Designing an antibody Fv against a DUF3791 domain-containing protein

The starting design is an antibody Fv that sits against a DUF3791 domain-containing protein from Prevotellaceae, mostly through its light chain (LC), with a smaller contribution from its heavy chain (HC). All structures and binding effects here are computed, not measured, and may be mistaken.

Target sequence: MDKIRYINMCITQFGKAFGMPSDMSFNYLKEHKALDFIDECYAAEHLLSLDDAIHDMLIISRRNGGTI

Starting design: VH: QVKLVESGGGVVQPGRSLRLSCEASGFTVSDDAIHWVRQAPGKGLEWVAVIWSDEDEKYYADSVKGRFTISRDNSKNTVFMQMDSLRAEDTAVYYCHRVEFESGTLKDYWGQGTLVTVSS VL: DIQMTQSPSTLSASVGDRVTITCRASQFIYFYLAWYQQKPGKAPKLLIYKTSKLKSGVPSRFSGSGSETHFTLTISSLQPDDVATYYCQEIKSYTFTFGQGTKVEIK

Predicted complex (target, then binder):
Amino acid sequence: MDKIRYINMCITQFGKAFGMPSDMSFNYLKEHKALDFIDECYAAEHLLSLDDAIHDMLIISRRNGGTI
Amino acid sequence: QVKLVESGGGVVQPGRSLRLSCEASGFTVSDDAIHWVRQAPGKGLEWVAVIWSDEDEKYYADSVKGRFTISRDNSKNTVFMQMDSLRAEDTAVYYCHRVEFESGTLKDYWGQGTLVTVSS
Amino acid sequence: DIQMTQSPSTLSASVGDRVTITCRASQFIYFYLAWYQQKPGKAPKLLIYKTSKLKSGVPSRFSGSGSETHFTLTISSLQPDDVATYYCQEIKSYTFTFGQGTKVEIK
Repeated sequence: MDKIRYINMCITQFGKAFGMPSDMSFNYLKEHKALDFIDECYAAEHLLSLDDAIHDMLIISRRNGGTI
Repeated sequence: QVKLVESGGGVVQPGRSLRLSCEASGFTVSDDAIHWVRQAPGKGLEWVAVIWSDEDEKYYADSVKGRFTISRDNSKNTVFMQMDSLRAEDTAVYYCHRVEFESGTLKDYWGQGTLVTVSS
Repeated sequence: DIQMTQSPSTLSASVGDRVTITCRASQFIYFYLAWYQQKPGKAPKLLIYKTSKLKSGVPSRFSGSGSETHFTLTISSLQPDDVATYYCQEIKSYTFTFGQGTKVEIK
């Protein structure tokens, strides 16, 4: 799966996990630096389970002011 | 029972080639990433290469790129490393290594290692 | 390439002592750090994955912490069975760089 498709999947599935539409999920993850994280760490993250990736994005978001 | 067994080590002169094998049992070699890690006598660990389960994604340490080739033969449940243009600094014990991380469960398997000595 | 620097190179302590080994990355690796234990003549064993996830069967006296570029492995009460060389490894990049190792000895 290419990087852009993977990142879009992560955004959508994060939103599903936390009750957000994809546009809200995108804005939340972008604001709290989780999109920067997944972009930078694509090599490691795309080889993990999707649940692992969602959890990691949550951790990064919380470290950067996220309230979810 | 998961097991990894390396073979193919030996003593060779610089510039020569060797082929290492890592035979797996207790799991299907194509299901997980398999790494090669080496350790020079009296020295630390050095990661060398990996072959991933899907699409045979392969990555190499800069020190071995262009000289070493990792491959997989699923019919033999075996990972290979072809080592060409061997140098003295390639002298090491070579381990094959499997790490499995799934839903918070970590599993870690190493072979016993095979010694490669490159000496004139 | 990411460089991993461990300290100290050698550590001597008494049984029961709290032991701390540090590992520093030359680049941000978030939480993508593993710790391995190796005894002489044996293959390494994974202790900790992703900074703090303890492998099944590893004694609870082992713990890991840190983030970004600074990481620690702690043995809360050193035991004779813990005499070994310890390695950190970054697992963020396709270079999977190991630290140079820390040899732990009993006084």

Numbering is sequential along each chain, and residues without HC or LC belong to the target. In CDR-L1, LC Y30, F31 and Y32 together cover helical residues F37, E40, C41, A44, E45, D56 and I60. LC K50 forms a salt bridge with D56, LC K92 forms one with E40, and LC Y94 rests on A43. HC W52 lies against L47 and HC F101 against D52. Each variant is built on, and compared with, the best design so far, called the baseline.

Problem: What does LC Y94P, in CDR-L3, do?

Solution: Predicted binding is about the same. Proline rests on A43 as tyrosine does, suggesting that this contact needs no aromatic ring. The baseline stays.

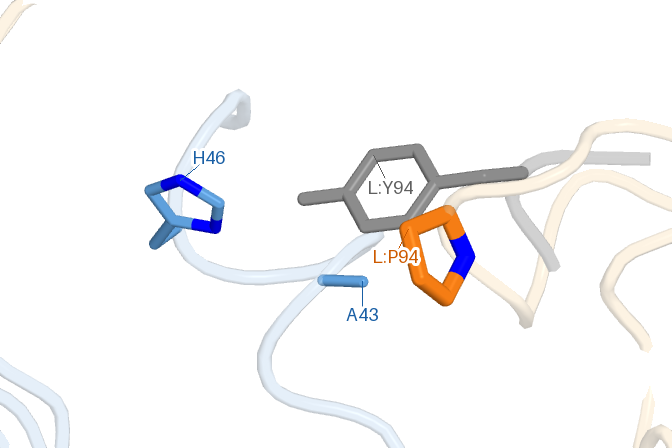
LC Y94P near target A43 and H46, with the old side chain gray, the new one orange and target residues blue. Each close-up shows one of several predicted models, with close polar atoms joined by dashes; the text counts only contacts that most of the models share.

Problem: How does HC F101S + LC F31L + LC K92N fare?

Solution: It performs much like the baseline in silico and is not kept. LC L31 gives up the ring's contacts with F37, D56 and I60, and LC N92 loses the E40 salt bridge. The Fv settles differently, with HC S101 hydrogen bonding to the L47 backbone and HC D32 to H46. These gains may offset the losses.

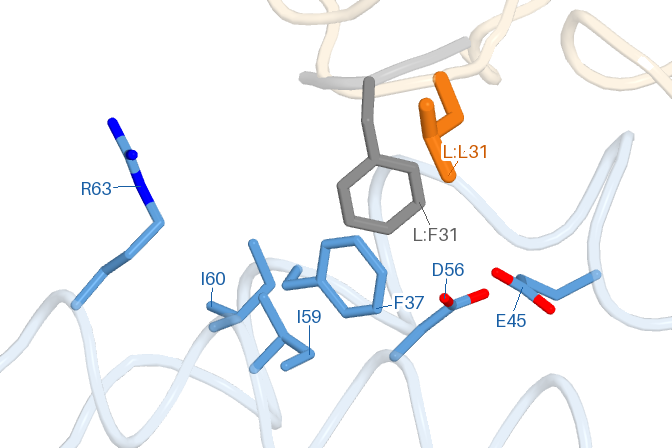
LC F31L near target F37, D56 and I60.

Problem: What follows from LC K92R + Y94H?

Solution: The variant is predicted to bind worse and is dropped. Arginine preserves the positive charge, but the model cannot place this Fv reliably, so contacts offer no explanation.

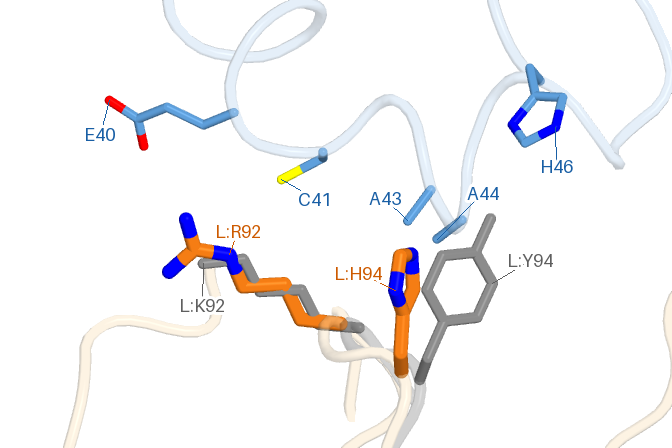
LC K92R + Y94H near target E40, C41 and A43.

Problem: What is the effect of LC Y32F, in CDR-L1?

Solution: Predicted binding is much stronger, and this becomes the baseline. The ring still lies against F37, C41, A44 and E45, while the hydroxyl and its hydrogen bond to E45 are gone. Burying a polar group means stripping water from it, and in this largely nonpolar spot the bond may not repay that cost.

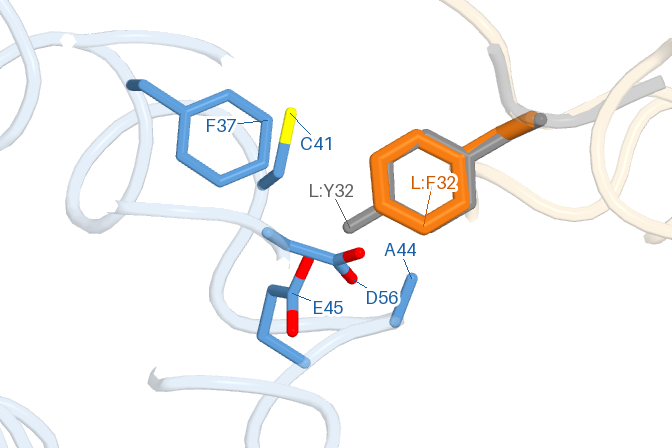
LC Y32F among target F37, C41, A44 and E45.

Problem: How does HC V99L + F101D + T105E, all in CDR-H3, compare?

Solution: It far outperforms the baseline in silico, and all three changes carry forward. Where HC F101 lay against D52, HC D101 makes a backbone-to-backbone hydrogen bond with L47 and meets loop residues L48 and S49. HC L99 grazes L47, and HC E105 has no lasting contact. Although LC F31 loses I60, L48 gains HC L106, LC F32 and LC K50 as neighbours. Enclosing this leucine plausibly helps, but no single change can be credited.

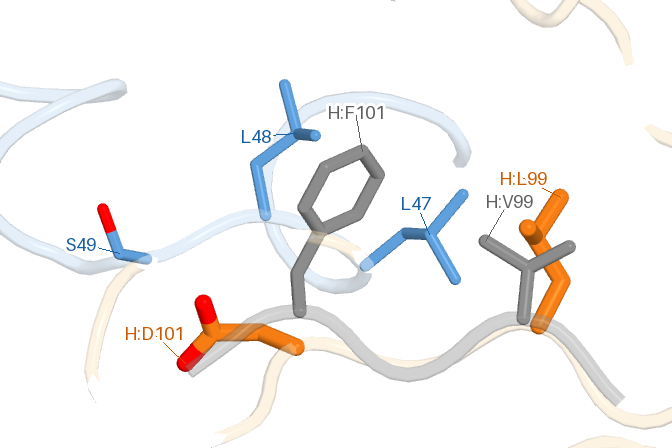
HC F101D + V99L near target L47, L48 and S49, with the old binder laid onto the new pose.

Problem: What happens with HC W52F + LC Y30Q?

Solution: By the model, it is far less likely to bind, so the baseline holds. HC residue 52, in CDR-H2, lies against H46 with either ring. LC Y30 covers F37, E40, C41 and I60 and hydrogen bonds to E40, whereas glutamine only skims this surface. LC K92 also loses C41. The missing tyrosine is the likelier cause, though it is not tested alone.

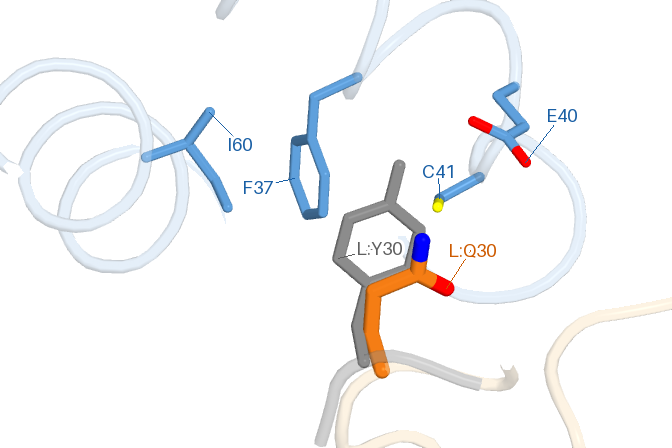
LC Y30Q near target F37, E40, C41 and I60.

Problem: What does HC L99I + LC F31K + LC I91L do?

Solution: Predicted binding is weaker, and the variant is set aside. The leucine and isoleucine swaps leave light contacts much as they are. LC K31, however, abandons F37 and D56 and just reaches I59, while LC Y30 leaves E40 and C41 to hydrogen bond with D56.

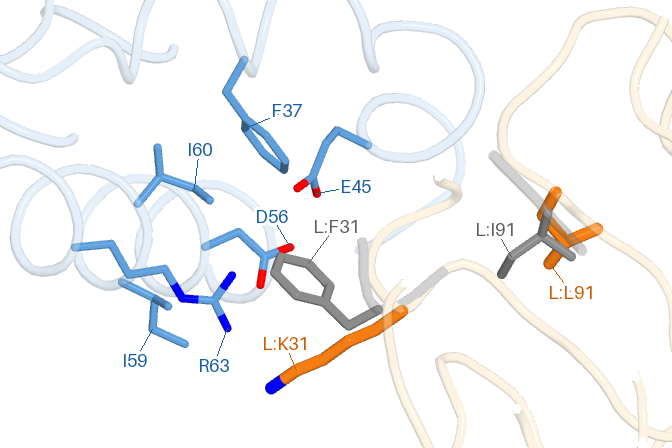
LC F31K + I91L near target F37, D56 and I59.

Problem: How does LC F31K fare alone?

Solution: It underperforms in silico and is not adopted. The lysine finds no stable partner, even with acidic D56 nearby, and LC Y30 again trades E40 and C41 for D56. This change is enough to reproduce that rearrangement, which may be the source of the penalty.

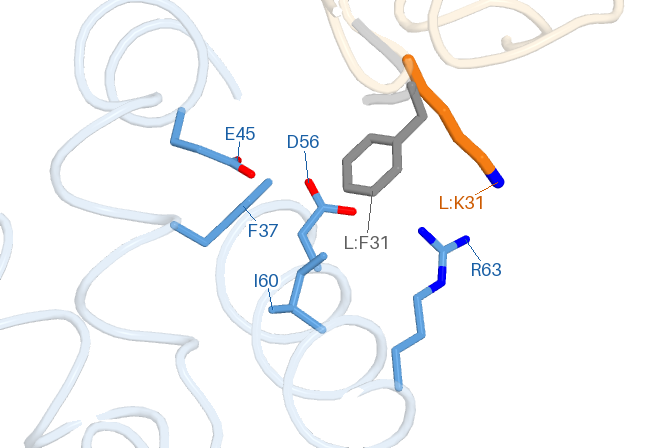
LC F31K near target F37, E45 and D56.

Problem: What comes of HC L99F + LC Y49N?

Solution: The variant is predicted to bind much worse and is discarded. LC Y49, a framework residue, lies against L48, but the smaller asparagine does not, and HC F99 loses touch with L47. HC L106 leaves L48, while HC D101 loses its backbone bond and nears the similarly charged D52. Despite a new hydrogen bond from HC E57 to H46, the hold on the target loop appears to loosen.

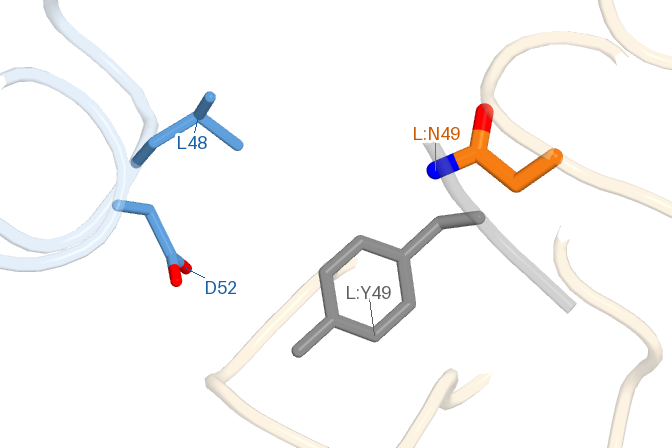
LC Y49N near target L48 and D52.

Problem: What is the result of HC L99S + LC K53A?

Solution: Predicted binding is far weaker, leaving the baseline in place. Alanine removes the salt bridge from LC K53, in CDR-L2, to D52, and serine misses L47. HC D101 again approaches D52, losing L47, L48 and S49. This variant and the previous one both replace HC L99, hinting that it supports CDR-H3, but each also removes an LC contact.

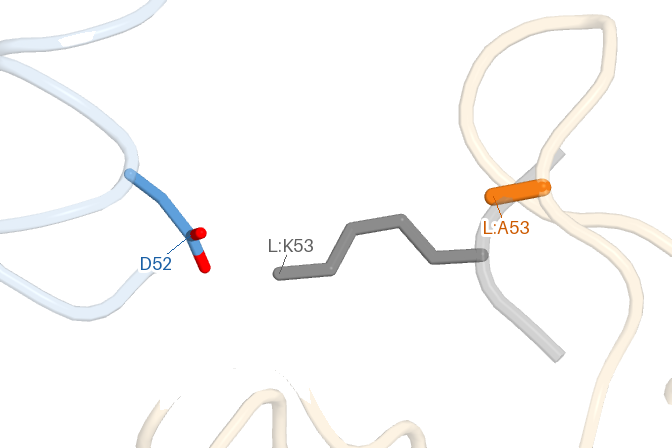
LC K53A near target D52.

Problem: What does LC F31E do?

Solution: By the model, it is about as likely to bind, and the baseline stays. Glutamate gives up F37 and D56, and LC K50 loses its salt bridge to D52. The ring therefore seems dispensable. Simple charge matching would favor lysine here, so it cannot explain the results; one difference is that glutamate leaves the LC Y30 contacts intact.

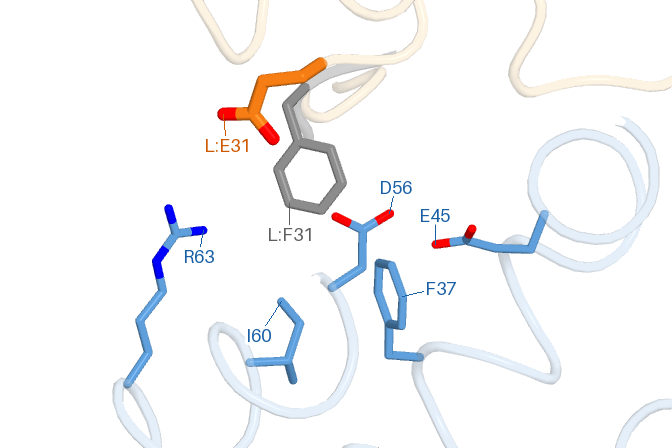
LC F31E near target F37, E45 and D56.

Problem: How does HC L99V + D101F, which restores two starting residues, compare?

Solution: It underperforms by a wide margin in silico and is dropped. HC F101 still meets L48 and S49, but the backbone bond to L47 disappears. HC L106 and LC F32 lose L48, and LC F96 loses L47. Since HC E105 remains, that residue alone does not appear to account for the earlier gain.

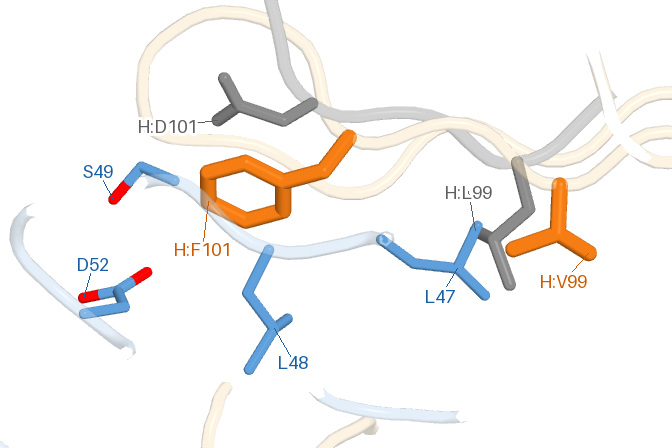
HC D101F + L99V near target L47, L48 and S49.

Problem: What is the effect of LC K92N by itself?

Solution: Predicted binding is much weaker, so lysine stays. Its long chain lies along E40 and C41 and its charge pairs with E40, while the short, neutral asparagine only brushes C41, A43 and A44. The same change is tolerated in the earlier three-change variant, perhaps because that Fv sits differently and gains HC contacts.

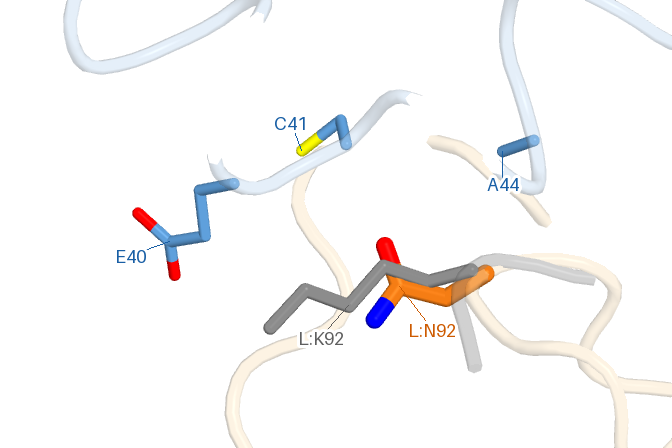
LC K92N near target E40, C41 and A44.

Problem: What follows from HC E100G + D101F?

Solution: The variant is far less likely to bind, by the model, and is not kept. HC residue 100 grazes L47 either way. With HC F101, the backbone bond to L47 and the LC F32 contact with L48 are again lost. Any residue could offer those backbone atoms, so the bulky ring may be holding the loops out of position, although the glycine could also contribute.

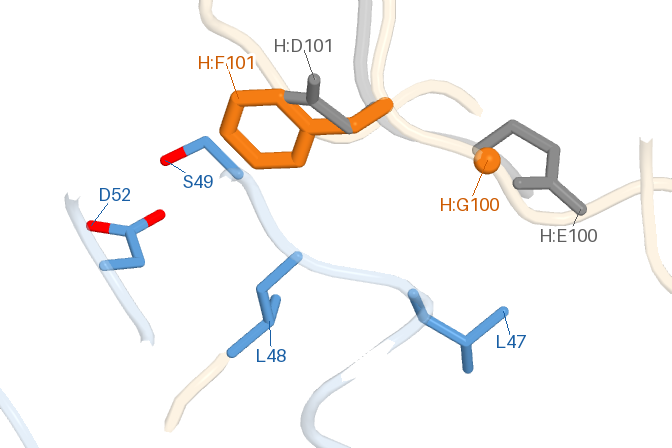
HC D101F + E100G near target L47, L48 and S49.

Problem: How does LC Y94Q fare?

Solution: It is predicted to bind about equally well, and tyrosine is retained. Glutamine keeps the A43 contact, as proline does, so this position seems to accept quite different side chains.

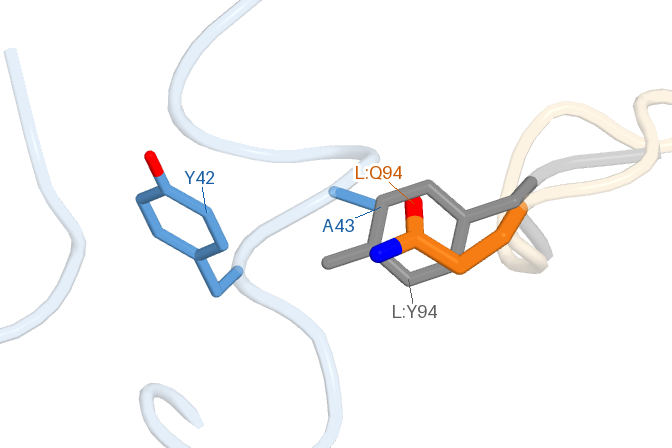
LC Y94Q near target Y42 and A43.

Problem: What happens with HC L106D + LC I91E + LC K92Y?

Solution: It is predicted to bind far worse and is discarded. No dependable placement emerges, so the new contacts are unknown. The changes put acids where hydrophobic side chains meet L47, L48 and A44, and remove the charged partner of E40. Any of these could be costly.

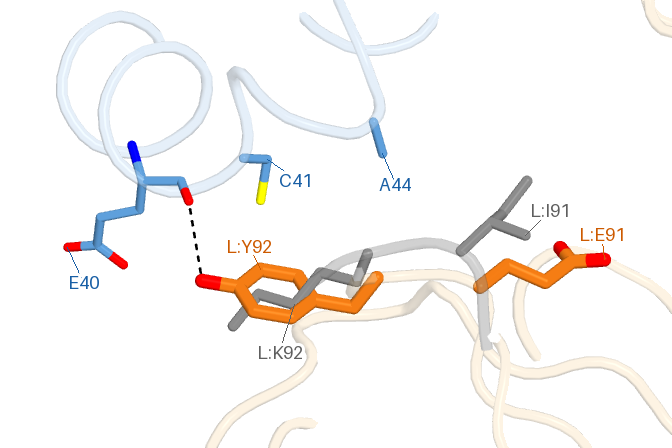
LC K92Y + I91E near target E40, C41 and A44.

Problem: What does LC F32H + K50R do?

Solution: Predicted binding is much weaker, and the baseline holds. LC H32 hydrogen bonds to E45 but loses F37 and L48. LC R50 keeps both salt bridges, to D52 and D56, though it fits less closely against D56, and HC D101 nears D52. Taken with the tyrosine result, this suggests that LC position 32 prefers a nonpolar ring to an E45 bond, though the arginine may share the blame.

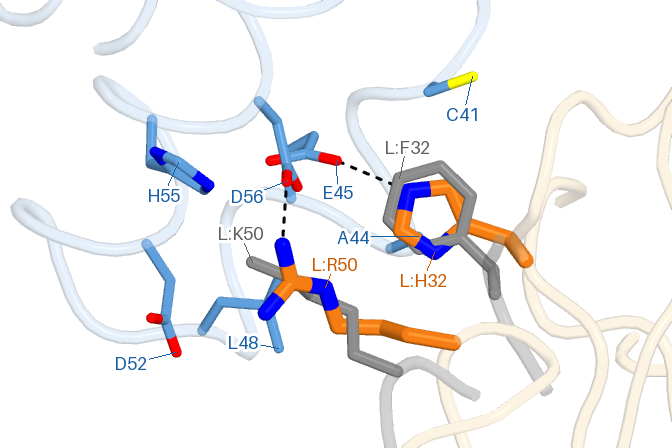
LC F32H + K50R near target C41, E45, L48, D52 and D56.

Problem: How does HC A33D + W52E, in CDR-H1 and CDR-H2, compare?

Solution: The variant is predicted to bind better and becomes the baseline. Before, HC A33 makes no lasting contact and HC W52 leans on H46. Now both acids hydrogen bond to H46, whose ring can donate to carboxylates, and HC D33 also meets L47. LC I91 gains a backbone bond with A44. These gains seem to outweigh LC F96 leaving L47 and HC E55 nearing the acidic D2, though the two changes cannot be separated.

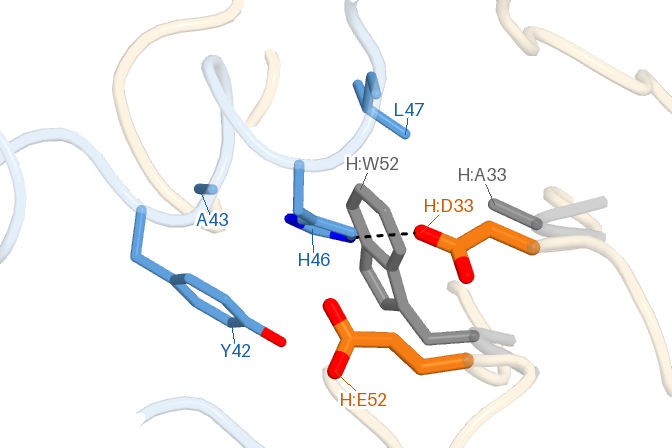
HC W52E + A33D near target H46 and L47.

The best design overall carries HC A33D + W52E + V99L + F101D + T105E and LC Y32F. It is predicted to bind far better than the start, and its interface is modelled with confidence.

Final design: VH: QVKLVESGGGVVQPGRSLRLSCEASGFTVSDDDIHWVRQAPGKGLEWVAVIESDEDEKYYADSVKGRFTISRDNSKNTVFMQMDSLRAEDTAVYYCHRLEDESGELKDYWGQGTLVTVSS VL: DIQMTQSPSTLSASVGDRVTITCRASQFIYFFLAWYQQKPGKAPKLLIYKTSKLKSGVPSRFSGSGSETHFTLTISSLQPDDVATYYCQEIKSYTFTFGQGTKVEIK

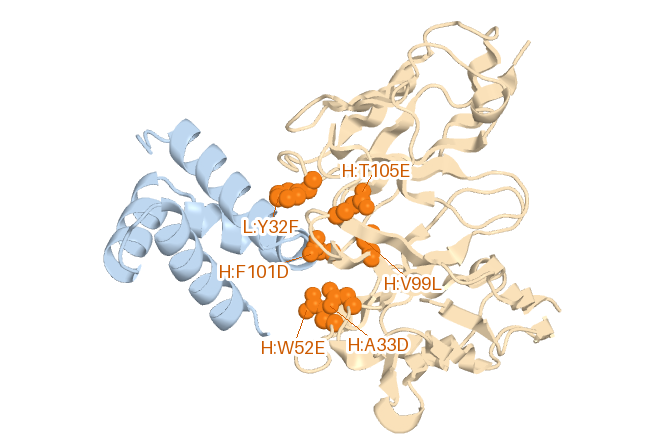
The final complex, with the target pale blue, the binder pale orange and the side chains that differ from the start as orange spheres.

Against this target, the predictions favor aromatic cover over F37, C41 and A44, with phenylalanine at LC 32 and tyrosine at LC 30, which also bonds to E40. They favor lysine at LC 92 for E40, and designs that keep LC K50 and K53 facing the acidic D52 and D56. On the HC side, they favor the acidic pair at 33 and 52 beside H46, and leucine at 99 together with aspartate at 101, whose backbone pairs with L47. L48 is best enclosed by HC L106, LC F32 and LC Y49.

LC 94 accepts proline or glutamine, and LC 31 accepts glutamate. The single changes to avoid are lysine at LC 31, asparagine at LC 92 and a return to tyrosine at LC 32. With less certainty, because they come in combinations, the predictions also disfavor phenylalanine at HC 101, glutamine at LC 30 and polar replacements for the side chains around L48.